Designing an antibody against a RelE/ParE family toxin

The target is a RelE/ParE family toxin from a type II toxin-antitoxin system of Caulobacterales. Its binding site is mostly loops, with some helix and a little strand, and mixes acidic, basic and hydrophobic side chains.

Target sequence: MKVRISAPAAAELAAAVAYLWAENPTAARAVGAAIERAIESLTDFPHRGRSGQFPGTRELPVRNAPYVVIYAVRDEDVLVLRIRHTSRDPSP

Starting antibody Fv: VH: EVQLVESGGGLVQPGGSLRLSCAASGFTYDNSALHWVRQAPGKGLEWVAYINASADLTSYADSVKGRFTISADTSKNTAYLQMNSLRAEDTAVYYCARRKGKFDVGLAYWGQGTLVTVSS VL: DIQMTQSPSSLSASVGDRVTITCRASQSIYNYLAWYQQKPGKAPKLLIYSASYLASGVPSRFSGSRSGTDFTLTISSLQPEDFATYYCQQSWGEPWTFGQGTKVEIK

Predicted structure:
């Protein structure tokens, strides 16, 4: 099954990179790459994420970055729904 | 044309080491993830290891974890499997295999395999 | 680990026969199931991905289906080149696991 990125998630990825770029372009590039690597890994290991807050969703924490990929496993594909910063939506 | 070629197999004693290579042509290594899959003589297929296209995420079967290390040099379109502390049960043909594209599923491209024999 | 139980282990069939091979997953794997064909001395060849989609260049006599955790590979009319060993493989969970294989032999 293919991995697809929703328009909201694509915008959130771009925003995460843009947020960091003004102060630290090296960190911005590293965070963008880390998020992309996490998304790509769902092609091979879609089960890696934990069950999400909402029914039918799963969450994959991004290694070495404070972001979580929120996605759904569908009959035809994996859909990345959101890319969320962990400090804005912390789980206790 | 996409081509994967394994090399580095051979005869080694238990406890020994070998390094396998998987050279790719027809696309860059960072197009898709690479997997190693092995097959003992007369037996079925067993997944061994994974490295992502950027060569910075890895995963291993429990039977090889701690002994085998997958790596890649994306500038050379080559992946490697460093096998240490080899055991008789590691005797197999080792295949490297890749997905067709970055987000495609299924291992569409396979090498011809390289034989590793671990015997006294 | 997700166990893939493949049946039968072997079968004998004639050219033109309809052949069905079954693979059962030990838990839900959604449609993360592939079928591979392997001939002696050759690397596996991808036949079916995502349970039911034919890989490029695979003849339409091959089909895959799913019912819950049971997956089926069907060859509608067996050809001489189809005598081989067939493996299912799940790609839902880590580690990836294969069925033990089904050898299809000439009768």
């Amino acid at each position: 099954m293919k991995v697809r990125i929703s328009a909201p998630a694509a915008a959130e990825l771009a925003a995460a990179v843009a947020y960091l770029w003004a102060e630290n372009p090296t960190a911005a590039r590293a965070v963008g790459a880390a998020i992309e690597r996490a998304i790509e890994s769902l092609t091979d290991f879609p089960h890696r994420g934990r069950s999400g807050q909402f029914p039918g969703t799963r969450e994959l924490p991004v290694r070495n970055a404070p972001y979580v990929v929120i996605y759904a496993v569908r009959d035809e594909d994996v859909l990345v729904l959101r890319i969320r910063h962990t400090s804005r939506d912390p789980s206790p | 044309e996409v081509q994967l070629v394994e090399s580095g197999g051979g005869l080694v004693q238990p406890g020994g080491s070998l390094r396998l290579s998987c050279a790719a042509s027809g696309f860059t290594y960072d197009n898709s993830a690479l997997h190693w899959v092995r097959q003992a003589p007369g037996k079925g297929l067993e997944w061994v290891a994974y490295i992502n296209a950027s060569a910075d995420l890895t995963s291993y079967a429990d039977s090889v974890k701690g002994r085998f290390t997958i790596s890649a040099d994306t500038s050379k379109n080559t992946a490697y499997l460093q096998m240490n502390s080899l055991r008789a049960e590691d005797t197999a043909v080792y295949y490297c295999a890749r997905r067709k594209g970055k987000f495609d599923v299924g291992l569409a491209y396979w090498g011809q395999g390289t034989l590793v024999t671990v015997s006294s | 680990d997700i166990q893939m139980t493949q049946s039968p282990s072997s079968l004998s069939a004639s050219v033109g026969d309809r052949v069905t091979i079954t693979c059962r997953a030990s838990q839900s794997i959604y449609n993360y199931l592939a079928w591979y064909q392997q001939k002696p001395g050759k690397a596996p060849k991808l036949l079916i991905y995502s349970a039911s989609y034919l890989a490029s260049g695979v003849p339409s006599r091959f089909s895959g289906s799913r019912s819950g955790t049971d997956f089926t590979l069907t060859i509608s009319s067996l050809q001489p080149e189809d005598f081989a060993t067939y493996y299912c493989q799940q790609s839902w969970g880590e580690p990836w696991t294969f069925g033990q294989g089904t050898k299809v032999e000439i009768k």

On the target, the site takes in Met1 and Lys2, residues between Arg37 and Arg48, Arg63, and Val73 through Glu76. Antibody residues are marked VH or VL and numbered sequentially along each chain; unmarked residues are the toxin's. All structures and effects described here come from computation, with none measured in the laboratory. Each mutant is built on and compared with the best design so far, called the reference.

What happens on swapping VL tyrosine 32 to serine? The mutant scores far above the starting design and becomes the reference. The tyrosine lies against Met1, Pro46 and Val73, whereas serine keeps only Met1. Nearby, VL Tyr30 reaches Met1 and VL Asn31 gains a hydrogen bond to the Glu76 backbone, though some packing is lost elsewhere. Removing the ring may let this loop settle better against the toxin.

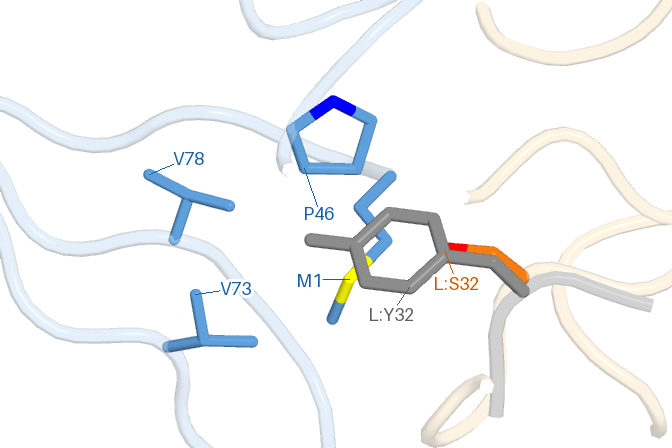
VL tyrosine 32 to serine, with the old side chain gray, the new one orange, and toxin Met1, Pro46, Val73 and Val78 blue. These views use one predicted model apiece and draw its polar contacts as dashes; the text goes by what most predictions agree on, which may be fewer bonds.

How does VL tryptophan 92 to alanine fare? It is predicted to be very damaging, and the reference stands. The backbone hydrogen bond with His47 survives, but alanine gives up the indole's packing against Met1, Pro46, His47 and Val73. In this setting, the neighbouring residues apparently do not make up for the uncovered surface.

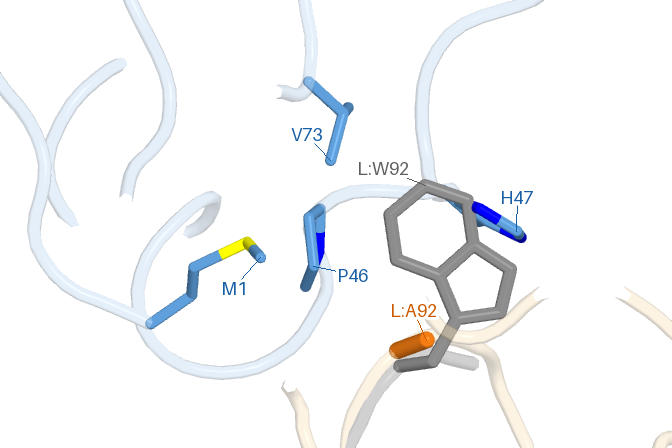
VL tryptophan 92 to alanine, beside toxin Met1, Pro46, His47 and Val73.

What about VH leucine 57 to aspartate together with VH phenylalanine 103 to aspartate? The pair is predicted to be advantageous, and both swaps carry forward. The leucine only grazes Ser41, Arg48 and Arg63, while VH Asp57 rests against Arg37 and forms a salt bridge with Arg48. VH Asp103 contacts Lys2 where the phenylalanine met Glu40, and VH Arg99 and VH Lys102 also let go of Glu40. Both new acids sit beside basic toxin residues, so charge matching is a plausible reason, although neither can be credited alone.

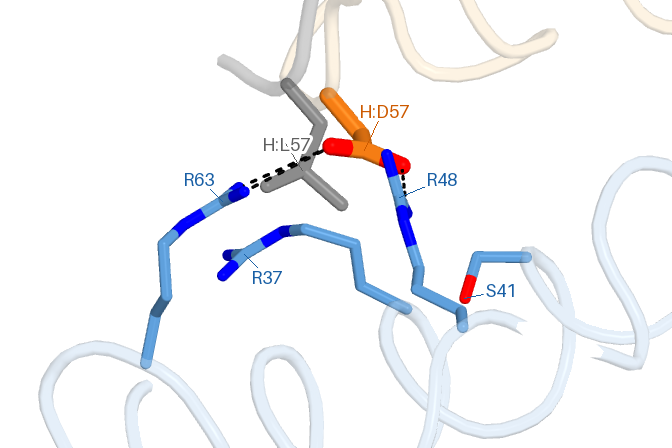
VH leucine 57 to aspartate, among toxin Arg37, Ser41, Arg48 and Arg63.

What comes of VL tyrosine 30 to proline with VL glutamate 94 to glutamine? This mutant scores far below the reference and is dropped. Proline merely brushes Val73, on which the tyrosine rests. Glutamine stays against Phe45 but, being neutral, loses the salt bridge to Arg48. Either loss could account for the fall.

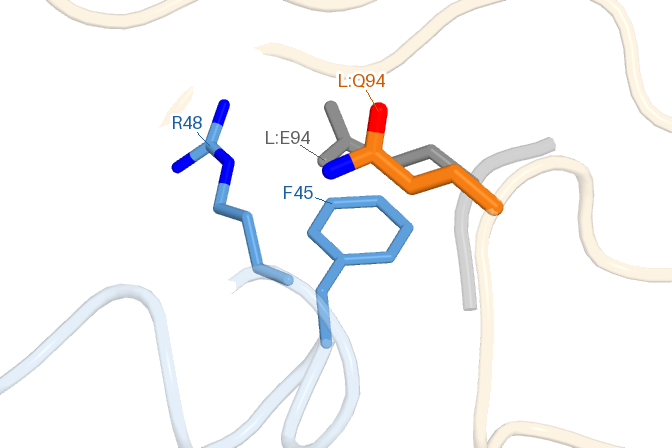
VL glutamate 94 to glutamine, with toxin Phe45 and Arg48.

How does the design respond to VH alanine 33 to tyrosine plus VH alanine 53 to valine? The prediction is strongly damaging, so both alanines stay. They sit at the fringe of Asp44 and Glu40, respectively. The new tyrosine reaches Glu40, while the valine finds no lasting partner. VH Ala55 now touches Arg37, but VH Asp56 loses its packing and salt bridge there, suggesting that the added bulk displaces this loop.

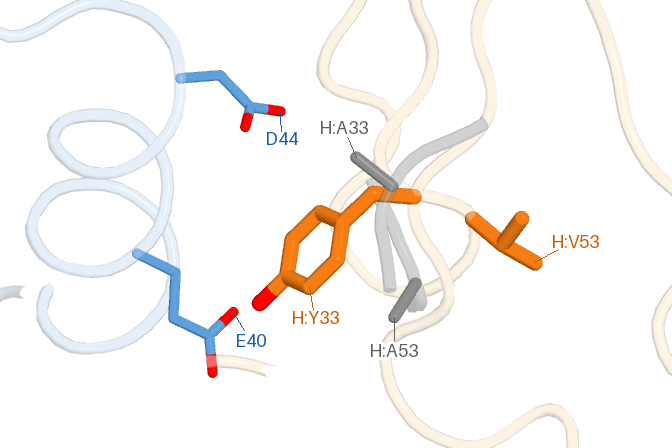
VH alanine 33 to tyrosine and VH alanine 53 to valine, near toxin Glu40 and Asp44.

What does VL glutamate 94 to valine do? It scores far below the reference and is not kept. Valine still leans on Phe45, but the packing and salt bridge with Arg48 disappear. With no other swap involved, this points to the pairing of glutamate with arginine as something hydrophobic contact cannot replace.

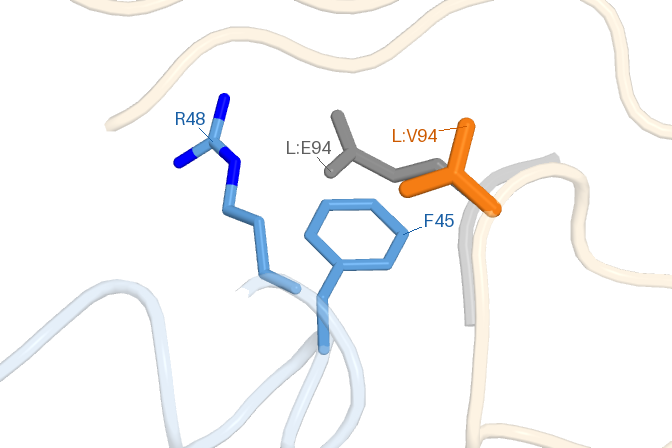
VL glutamate 94 to valine, next to toxin Phe45 and Arg48.

And VH aspartate 56 to serine combined with VL asparagine 31 to leucine? Together they are predicted to be severely damaging, and the reference holds. In the reference, the aspartate forms a salt bridge with Arg37 and the asparagine hydrogen bonds to the Asp75 backbone. The mutant cannot be placed reliably on the toxin, so its contacts are unknown. Serine lacks the charge and leucine the polar group, which probably removes both interactions.

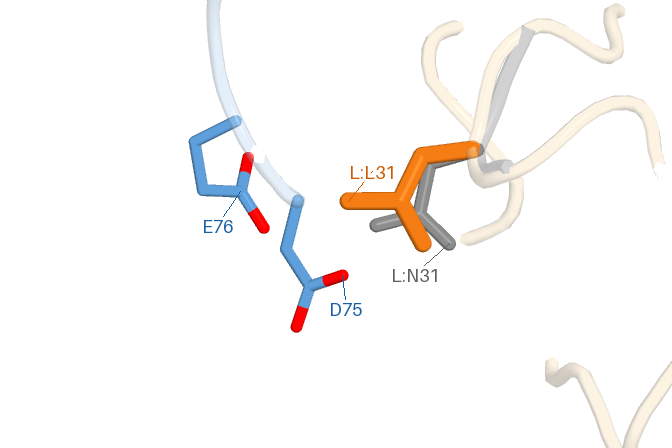
VL asparagine 31 to leucine, laid onto the earlier design's pose beside toxin Asp75 and Glu76.

What follows from VL tyrosine 30 to glutamine with VL tryptophan 92 to alanine? The mutant scores above the reference and replaces it. Where the tyrosine rests only on Val73, glutamine lies along Val73, Arg74 and Asp75 and hydrogen bonds to His47. Alanine surrenders Pro46 and Val73 but keeps its contact and backbone bond with His47, and VL Asn31 gains a hydrogen bond to Glu76. The same alanine swap is damaging alone in an earlier reference, so context matters: perhaps the glutamine uses room that the indole vacates.

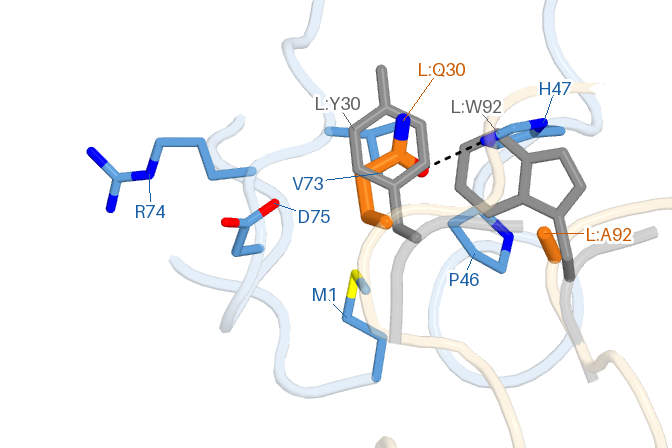
VL tryptophan 92 to alanine and VL tyrosine 30 to glutamine, with toxin Pro46, His47, Val73, Arg74 and Asp75.

Where do VL asparagine 31 to aspartate and VL glutamate 94 to lysine leave the design? It scores far below the reference, and neither swap is retained. The asparagine hydrogen bonds with Asp75 and Glu76, and the glutamate pairs with Arg48. No trustworthy arrangement emerges for the mutant, but repulsion is a reasonable guess, since it would put an acid beside acids and a lysine beside an arginine.

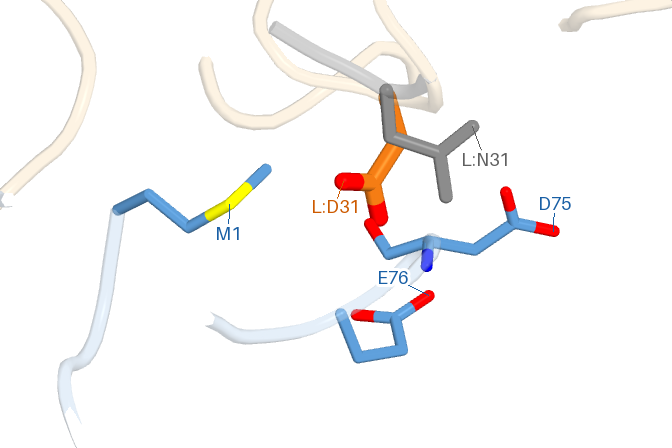
VL asparagine 31 to aspartate, overlaid on the earlier design's pose near toxin Met1, Asp75 and Glu76.

What is the effect of VH tyrosine 50 to phenylalanine with VL tyrosine 53 to histidine? The swaps are predicted to be tolerated, with no clear gain, so the reference is unchanged. Phenylalanine covers Asp44 and Phe45 as the tyrosine does, while histidine loses the hydrogen bond to Glu76. Neither tyrosine's hydroxyl seems essential.

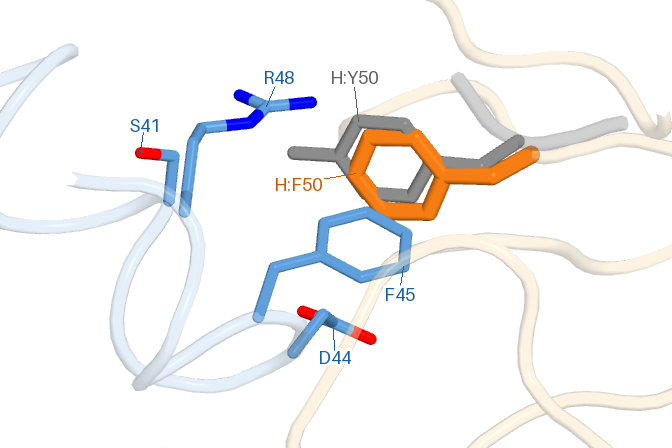
VH tyrosine 50 to phenylalanine, facing toxin Ser41, Asp44, Phe45 and Arg48.

What if VH tyrosine 50 to phenylalanine comes with VH valine 105 to asparagine? This mutant scores about level with the reference and is not adopted. The ring again holds Asp44 and Phe45. Asparagine stays on Met1 and trades the valine's Thr43 contact for a hydrogen bond to the Met1 backbone. Meanwhile Asp44 loses its bond to VH His35 and its packing with VL Trp96, so gains and losses may cancel.

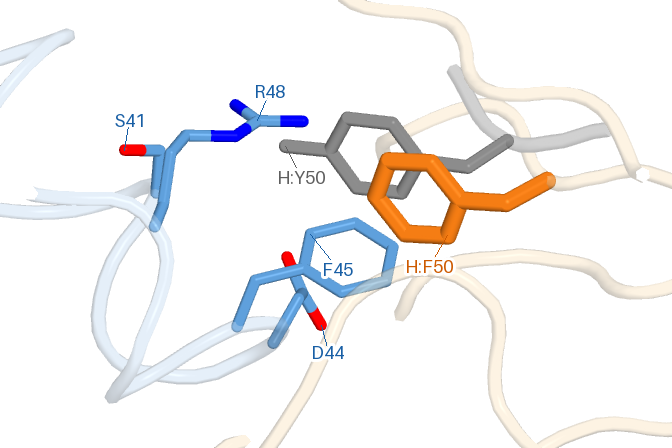
VH tyrosine 50 to phenylalanine in this mutant, with toxin Ser41, Asp44, Phe45 and Arg48.

How about VH tyrosine 50 to histidine alongside VL glutamate 94 to glutamine? The combination is predicted to be damaging and is set aside. Histidine keeps Phe45 but loses Asp44, and glutamine offers Arg48 a hydrogen bond in place of a salt bridge. VH His35 also parts from Asp44, and VH Ser59 from Phe45. The smaller ring and the missing charge could both contribute.

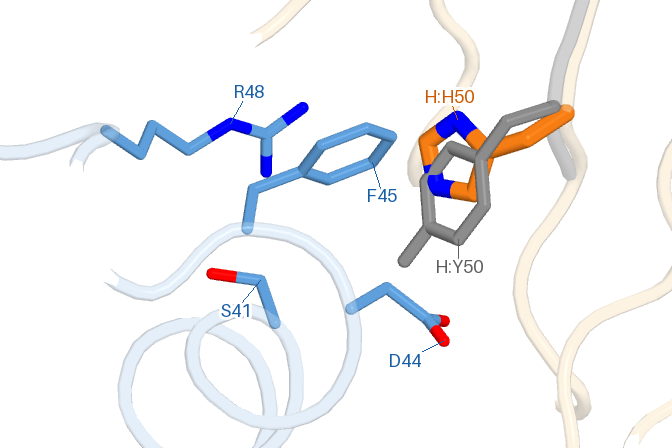
VH tyrosine 50 to histidine, close to toxin Ser41, Asp44, Phe45 and Arg48.

What results from VH arginine 99 to tyrosine plus VL alanine 92 to glycine? The mutant scores far below the reference, which stays in place. The arginine's salt bridge to Asp44 becomes a hydrogen bond, and glycine retains the backbone bond to His47 without the alanine's packing. Also gone are the links from VH His35 to Asp44, VH Trp47 to Phe45 and VH Asp57 to Arg63. The interface seems to loosen broadly, though the cause cannot be assigned to one swap.

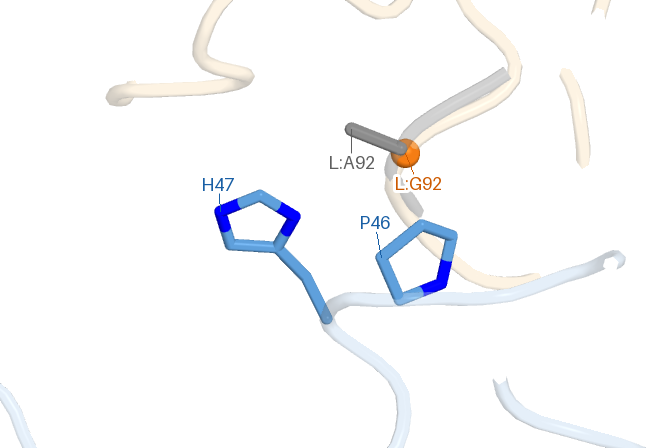
VL alanine 92 to glycine, by toxin Pro46 and His47.

How does VH valine 105 to proline turn out? It is predicted to be tolerated, scoring much like the reference, and valine remains. Valine contacts Met1 and Thr43, whereas proline only skims Met1, which suggests that this packing contributes little.

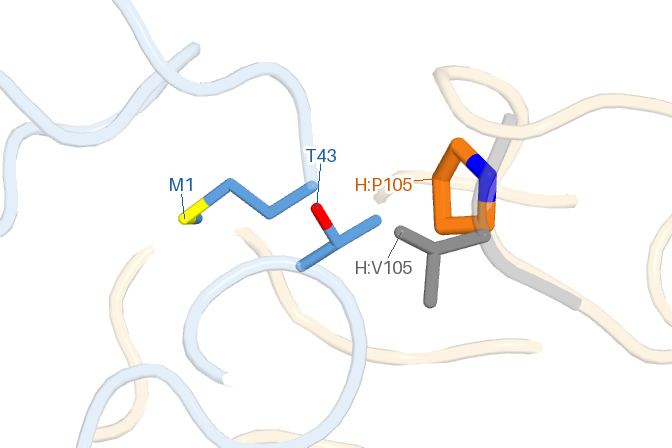
VH valine 105 to proline, near toxin Met1 and Thr43.

What happens with VH arginine 99 to asparagine and VL glutamate 94 to lysine? These swaps are predicted to be highly damaging and are discarded. The original residues form salt bridges with Asp44 and Arg48, respectively. The mutant's position is too uncertain to read contacts from, but removing one charge and reversing the other presumably spoils both pairings.

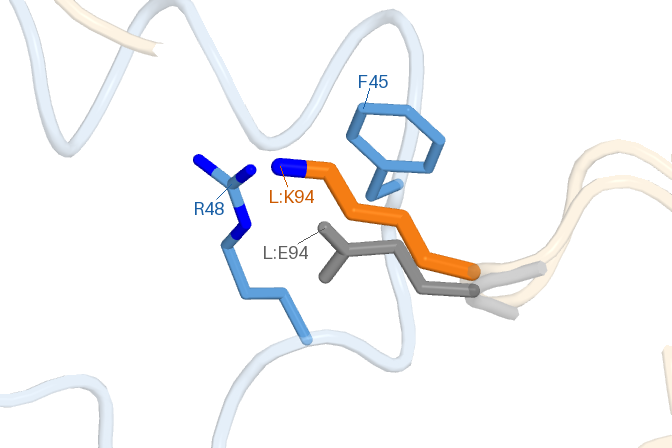
VL glutamate 94 to lysine, superposed on the earlier design's pose with toxin Phe45 and Arg48.

Which design is best overall? It combines VL tyrosine 32 to serine, VH leucine 57 to aspartate, VH phenylalanine 103 to aspartate, VL tyrosine 30 to glutamine and VL tryptophan 92 to alanine. It scores far above the start, and its interface is predicted with confidence.

Final sequence: VH: EVQLVESGGGLVQPGGSLRLSCAASGFTYDNSALHWVRQAPGKGLEWVAYINASADDTSYADSVKGRFTISADTSKNTAYLQMNSLRAEDTAVYYCARRKGKDDVGLAYWGQGTLVTVSS VL: DIQMTQSPSSLSASVGDRVTITCRASQSIQNSLAWYQQKPGKAPKLLIYSASYLASGVPSRFSGSRSGTDFTLTISSLQPEDFATYYCQQSAGEPWTFGQGTKVEIK

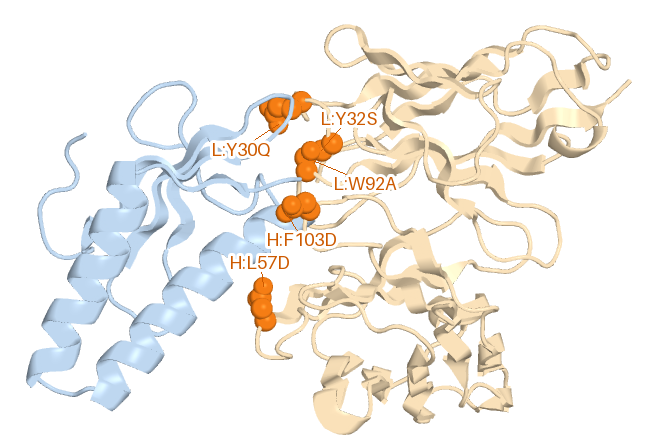
The whole final complex, with the toxin pale blue, the antibody pale orange, and side chains that differ from the start as orange spheres.

So what does this target want from a binder? The predictions favor matched charges around an aromatic core. VH Trp47, VH Tyr50 and VL Trp96 surround Phe45, and phenylalanine appears to serve equally at VH 50. The clearest charge preference is for glutamate at VL 94, facing Arg48. Paired swaps also support arginine at VH 99 for Asp44, aspartates at VH 56 and VH 57 for Arg37, Arg48 and Arg63, and aspartate at VH 103 near Lys2.

Toward His47 and the stretch from Val73 to Glu76, the predictions favor a small serine at VL 32 and hydrogen-bonding amides at VL 30 and VL 31, with alanine at VL 92 favored only in the company of VL Gln30. VH 105 and VL 53 look permissive. They disfavor neutralizing or reversing the salt-bridging charges, placing like charges face to face, and enlarging VH 33 and VH 53 together.